Target, a glutaredoxin domain-containing protein from seed plants: MGSMFSSPQFSKEQMEAALTKAKQIVSSNPVVVFSKTYCGYCTRVKKLLSQLGATFKVIELDRESDGDEVQAALLEWTKQRTVPNVFIGGEHVGGCDSVLEKHQQGKLLPMLKDAAAIPNNPAKV

Starting nanobody, numbered sequentially along the chain: QVQLVESGGGLVQAGGSLRLSCVVSGSDISKYMLGWYRQAPGKQRELVAAIDPRDELDYVDSVKGRFTISKDNAKKTVYLQMNSLKPEDTADYFCNLESESDGEFNVWGQGTQVTVSS

This is the structural model for those sequences.
Amino acid sequence: MGSMFSSPQFSKEQMEAALTKAKQIVSSNPVVVFSKTYCGYCTRVKKLLSQLGATFKVIELDRESDGDEVQAALLEWTKQRTVPNVFIGGEHVGGCDSVLEKHQQGKLLPMLKDAAAIPNNPAKV
Amino acid sequence: QVQLVESGGGLVQAGGSLRLSCVVSGSDISKYMLGWYRQAPGKQRELVAAIDPRDELDYVDSVKGRFTISKDNAKKTVYLQMNSLKPEDTADYFCNLESESDGEFNVWGQGTQVTVSS
């Protein structure tokens, strides 16, 4: 939906390009973490995924020239403004609290395996 | 306006201890994630330790068991107790205050240098 009340921060073309880029990254990787390098909650999520043996793609928005546009596109797409913004198997999982909740419920590891993010012999904890 | 001021850095021999302090003015600290980051010359800034509003702690693996983050909400101060210091801990140490809700609120201190001699 194009709206004449779109944010003056980014043009319609910038938003569309950023959204296309974000969707391509998400569809091309088993796990994607949109992140910022100075984000403690992002570090917490990345550490958990590493401890579970997952392969994941990190996009550090604070180091991308179009990081603000991508974050705005993610907000429009997922309704989540914050980082970390996590996708598993192409599906939006949410932020740090959502990922940790999935883990506490015993759902995170199966989701990672279903997305083929875990190697063929994952380490036990 | 929120400001963070670090102190407690200095020169110490390997195996020694230092306690870093970060005093926050212009805000309460209880609702934020507070963190200590470090940056060695030619390296990227890395998280060392963090404490969130629910007192959940994070540490980088290389400091686990040696460093302890803590806070005092009444004094608006966050601490980093650094024990068993190694030369590879040499860096500028920065305090950080971060909001969970929008991810864009992020305030840094000026840093305090820690030098660990062999």

All structures and binding outcomes here are predictions drawn from modelled interfaces, not measurements.

The first step, P53Y+D102S+E104T, weakened predicted binding. The binder's Pro53 in CDR2 had only grazed target Tyr41, while its CDR3 residues Asp102 and Glu104 had brushed target Arg81, Thr82, Lys36 and Gln71. The variant could not be placed reliably, and such faint contacts did not explain the loss. The starting design remained the parent sequence.

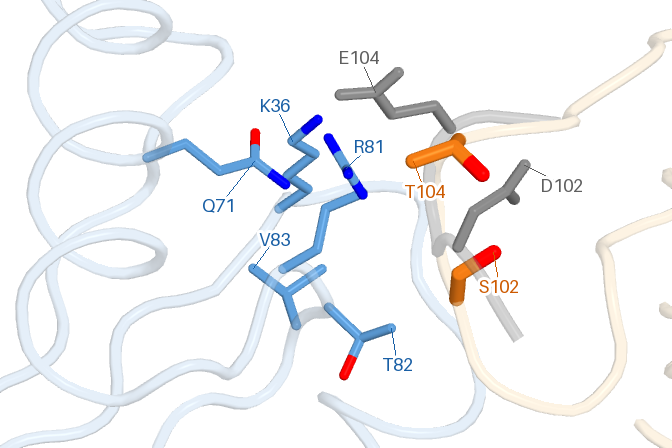
D102S and E104T, overlaid on the parent's pose near target Lys36, Gln71, Arg81 and Thr82, with old side chains gray, new ones orange and target residues blue. Each close-up shows one of several predicted models, with close polar atoms joined by dashes; the description keeps to bonds found in a majority of the models.

D52Y+D102M left predicted binding about the same and was not kept. In CDR2, Tyr52 traded a salt bridge to target Arg44 for packing on Gly40, Tyr41 and Arg44 and a hydrogen bond to the Gly40 backbone. The binder's Asp58 switched its salt bridge from target Arg44 to Lys47, its Arg54 lost one to target Asp97, and its Met102 stayed peripheral. The added packing may have offset the lost charge pairs.

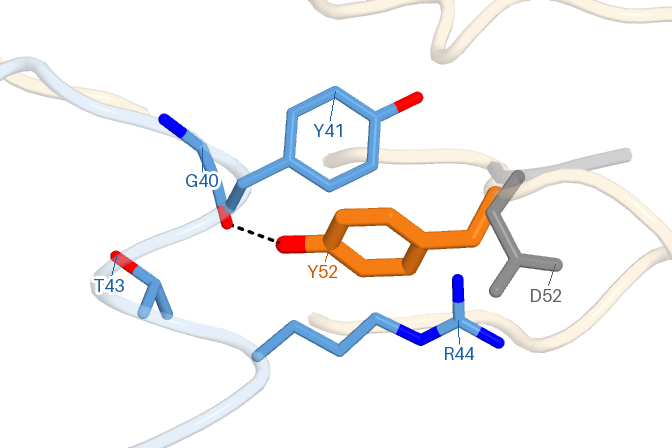
D52Y beside target Gly40, Tyr41 and Arg44, with the old binder laid onto the new pose.

L57M+E98A+E104P came out behind in the prediction. Binder Leu57 in CDR2 had made no steady contact and Glu104 very little, but Glu98 in CDR3 had rested against target Cys39 and hydrogen-bonded to the Gly40 backbone. Alanine's side chain cannot form that bond, a plausible cost, although the variant's binding mode was uncertain.

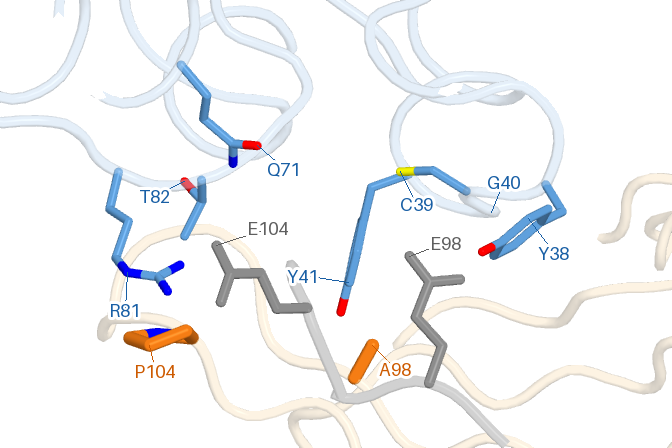
E98A and E104P with target Tyr38 to Tyr41, Gln71, Arg81 and Thr82.

The predicted effect of P53I+E98T was also negative, and no dependable complex emerged. Threonine can form hydrogen bonds, but it may be too short to reach target Gly40 as the binder's Glu98 had. Replacing the rigid proline could also have disturbed CDR2.

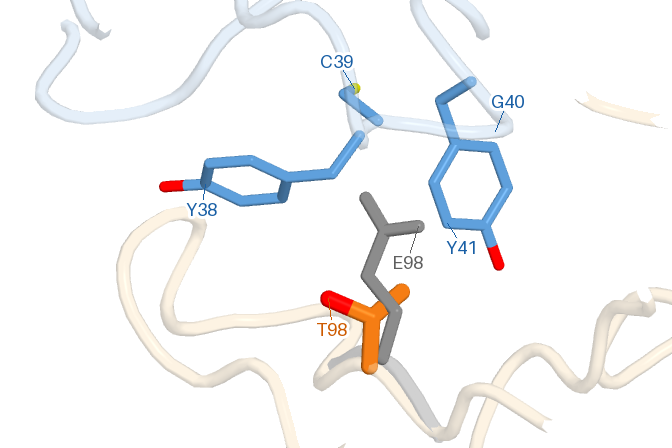
E98T near target Tyr38 to Tyr41, overlaid on the parent's pose.

With E98Q alone, the modelled interface improved. Binder Gln98 hydrogen-bonded to the backbone of both target Tyr38 and Gly40, although the packing on Cys39 was lost, as was the salt bridge from binder Arg54 to target Asp97. Glutamine has glutamate's reach but is neutral and can donate hydrogen bonds as well as accept them, which probably suited this stretch of backbone. This variant became the parent sequence.

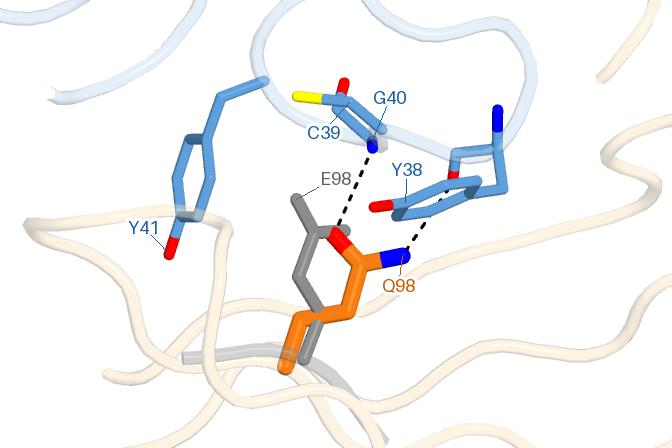
E98Q beside target Tyr38, Cys39, Gly40 and Tyr41.

M33F+Q98E+N106D made predicted binding far weaker and left the pose unresolved. In the parent, Met33 in CDR1 had lain against target Gly40 and Tyr41, and Asn106 in CDR3 against target Tyr38. The step undid the previous gain and introduced two negative charges near these uncharged residues, either of which could have contributed.

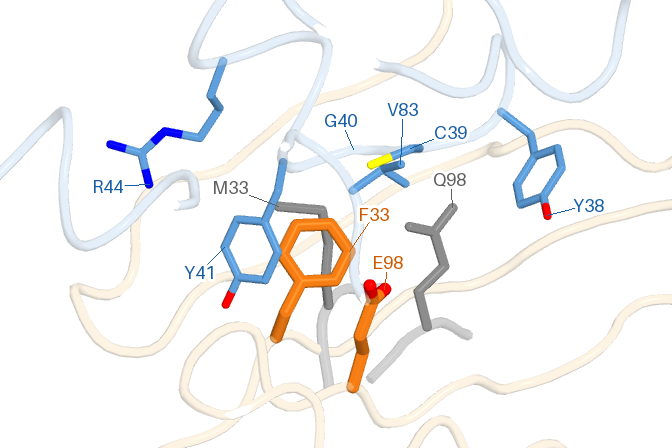
M33F and Q98E with target Tyr38 to Tyr41, Arg44 and Val83.

E100I+S101R+E104Q, all in CDR3, was expected to reduce affinity. Binder Glu100 had touched target Tyr41 while sitting near the like-charged Asp97, and binder Ser101 had skimmed target Thr82. In this parent, Glu104 had formed a salt bridge with target Arg81. Losing it while adding an arginine nearby may have outweighed any relief of repulsion, but there was no trustworthy pose to check.

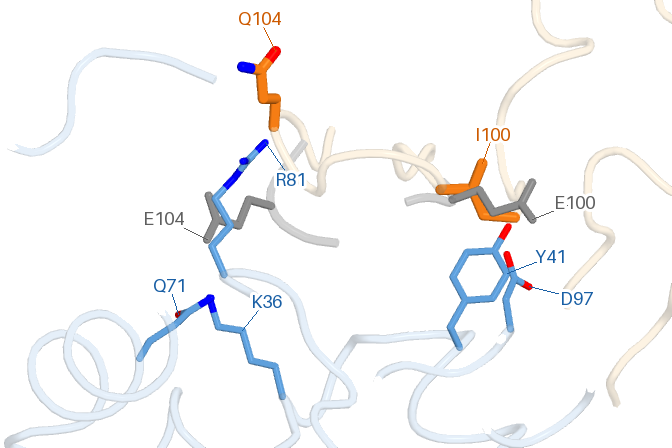
E104Q and E100I near target Tyr41, Arg81 and Asp97, overlaid on the parent's pose.

M33L+P53S+Q98E fell far behind in the prediction, with no settled placement. The binder again lost the amide that had bonded to the backbone of target Tyr38 and Gly40. The roles of its branched Leu33 and more flexible Ser53, at positions near target Tyr41, could not be separated from that loss.

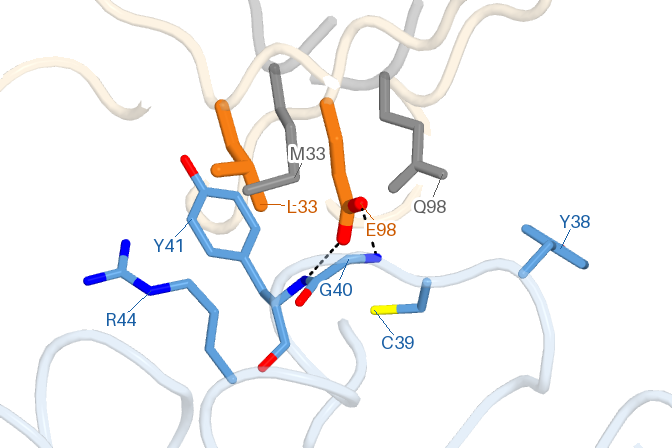
Q98E and M33L with target Tyr38 to Tyr41 and Arg44.

The modelled interface deteriorated with M33F+E104D. Binder Phe33 covered target Gly40 and Tyr41 as methionine had, but the shorter Asp104 lost the salt bridge to target Arg81. The backbone of binder Tyr59 also lost its hydrogen bond to target Lys47, while binder Arg54 regained its pairing with target Asp97. The losses apparently counted for more.

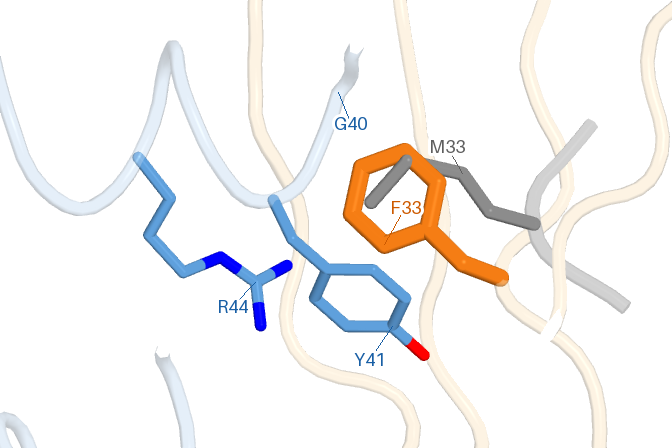
M33F beside target Gly40, Tyr41 and Arg44.

M33F+Q98E+E104D had a strongly negative predicted effect, and its contacts could not be assigned with confidence. It differed from the preceding variant only by Q98E, so the steeper drop supported a preference for a neutral amide against the backbone of target Tyr38 and Gly40.

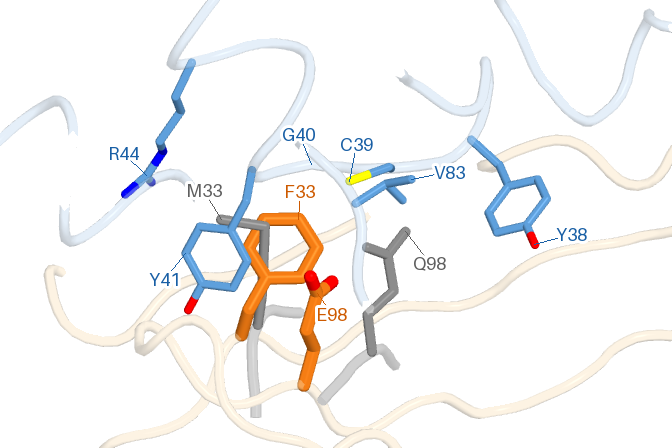
Q98E and M33F near target Tyr38 to Tyr41, Arg44 and Val83.

E100F+G103F+E104D made predicted binding far stronger. Binder Phe100 nestled among target Tyr38, Cys39, Tyr41 and Val83, and its backbone hydrogen-bonded to Thr82. An aromatic ring probably suited this largely hydrophobic patch better than an acid close to target Asp97. Binder Asp104 now formed a salt bridge with target Lys36 and hydrogen bonds to Gln71 and the Val83 backbone, whereas binder Phe103 only brushed target Arg81 and Thr82.

The binder also gained contacts from Gln98 to target Cys39 and from its Asp102 backbone to target Arg81. No single mutation could take the credit, and the different behavior of Asp104 in M33F+E104D suggested that its role depended on the surrounding residues. All three joined E98Q in the parent sequence.

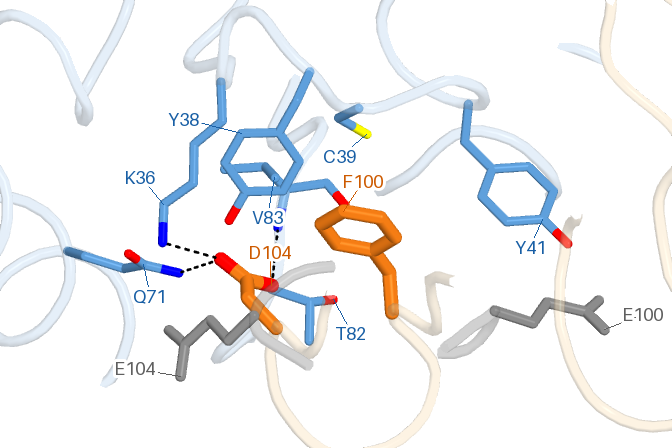
E100F and E104D among target Lys36, Tyr38, Tyr41, Gln71 and Val83, with the old binder laid onto the new pose.

M33W+F100E+N106D was expected to reduce affinity sharply and gave no reliable complex. It put a charge back in place of the binder's well-packed Phe100, a likely penalty. Bulky tryptophan by target Gly40 and an acid by target Tyr38 may have added to it.

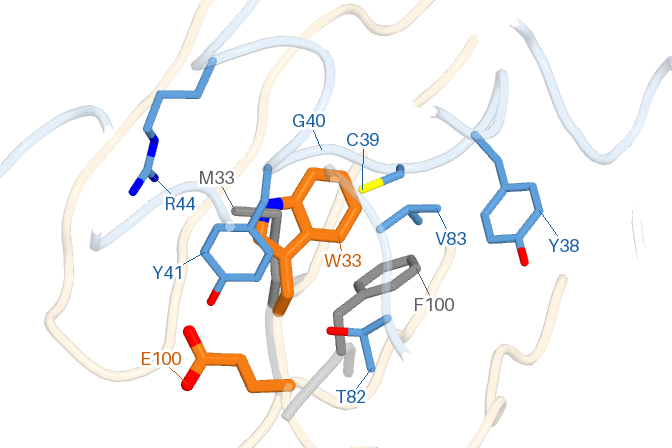
F100E and M33W near target Tyr38 to Tyr41, Thr82 and Val83, overlaid on the parent's pose.

Q98A by itself came out far behind in the prediction, with the binder's placement uncertain. A methyl group cannot reproduce glutamine's hydrogen bonds to target Tyr38 and Gly40, and it offers less surface to Cys39. Neutrality alone therefore seemed insufficient at binder position 98, where reach and hydrogen bonding probably mattered too.

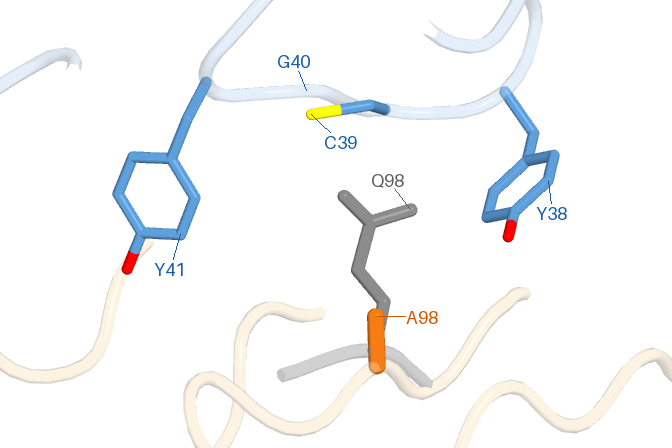
Q98A beside target Tyr38 to Tyr41, overlaid on the parent's pose.

With R54I+N106Y, the modelled interface deteriorated severely. Isoleucine could not keep the salt bridge that Arg54 made with target Asp97 in this parent, and tyrosine may have crowded target Tyr38 where binder Asn106 had fitted. E98Q had come out ahead despite losing that bridge, which cast suspicion on N106Y, but without a credible pose the cause stayed open.

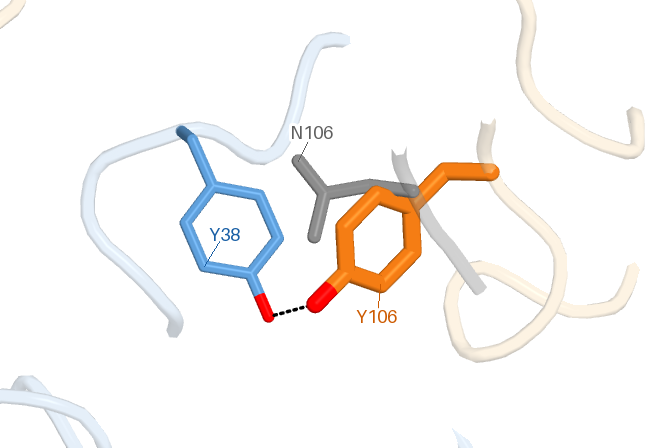
N106Y next to target Tyr38.

E56V+D102Q was expected to enhance affinity. Binder Glu56 in CDR2, originally paired with target Arg44, had only light contact with it by this stage, whereas Val56 packed against it, plausibly using the arginine's nonpolar stem. Binder Gln102 retained the backbone hydrogen bond to target Arg81, which needs no acidic side chain. Neither mutation was tested alone, and both were kept.

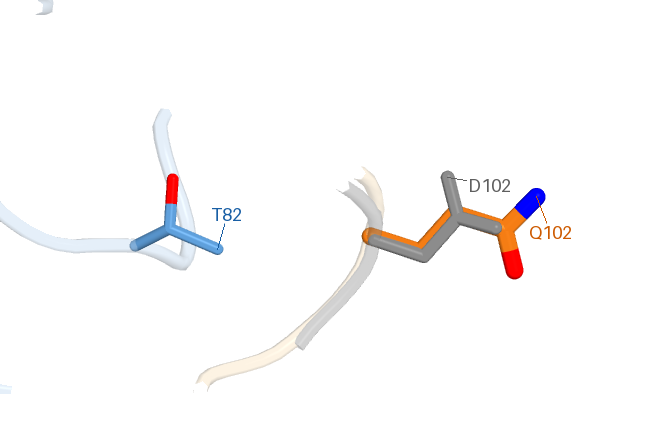
D102Q beside target Thr82.

The best design overall carried E56V+E98Q+E100F+D102Q+G103F+E104D. Its interface was modelled with confidence, and its predicted binding was far stronger than that of the starting nanobody.

Final sequence: QVQLVESGGGLVQAGGSLRLSCVVSGSDISKYMLGWYRQAPGKQRELVAAIDPRDVLDYVDSVKGRFTISKDNAKKTVYLQMNSLKPEDTADYFCNLQSFSQFDFNVWGQGTQVTVSS

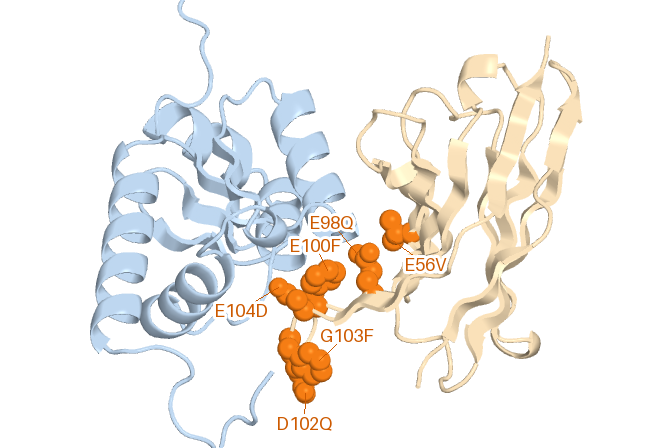
The whole final complex, with the target pale blue, the binder pale orange and side chains that differ from the start as orange spheres.

For this target, the predictions favored a binder that covers the segment from Tyr38 to Tyr41. The clearest preference was for glutamine at binder position 98, long and neutral enough to hydrogen-bond comfortably to that backbone. They also favored an aromatic Phe100 in the adjoining hydrophobic patch and a short, acidic Asp104 facing target Lys36 and Gln71, introduced as a set with Phe103. The binder's Met33, Asn106 and framework residues Tyr37 and Trp108 completed the packing around the segment.

Along the target's neighboring basic helix, the favored design kept acids, with binder Asp52 and Asp58 pairing with target Arg44 and binder Asp61 with target Lys47, while a small hydrophobic residue fitted at binder position 56. The predictions argued against glutamate or a short side chain at binder position 98 and, less directly, against an acid at 100. Replacements of the binder's Met33, Pro53 and Asn106 appeared only in variants with weaker predicted binding, so they are best avoided, though none was tested in isolation.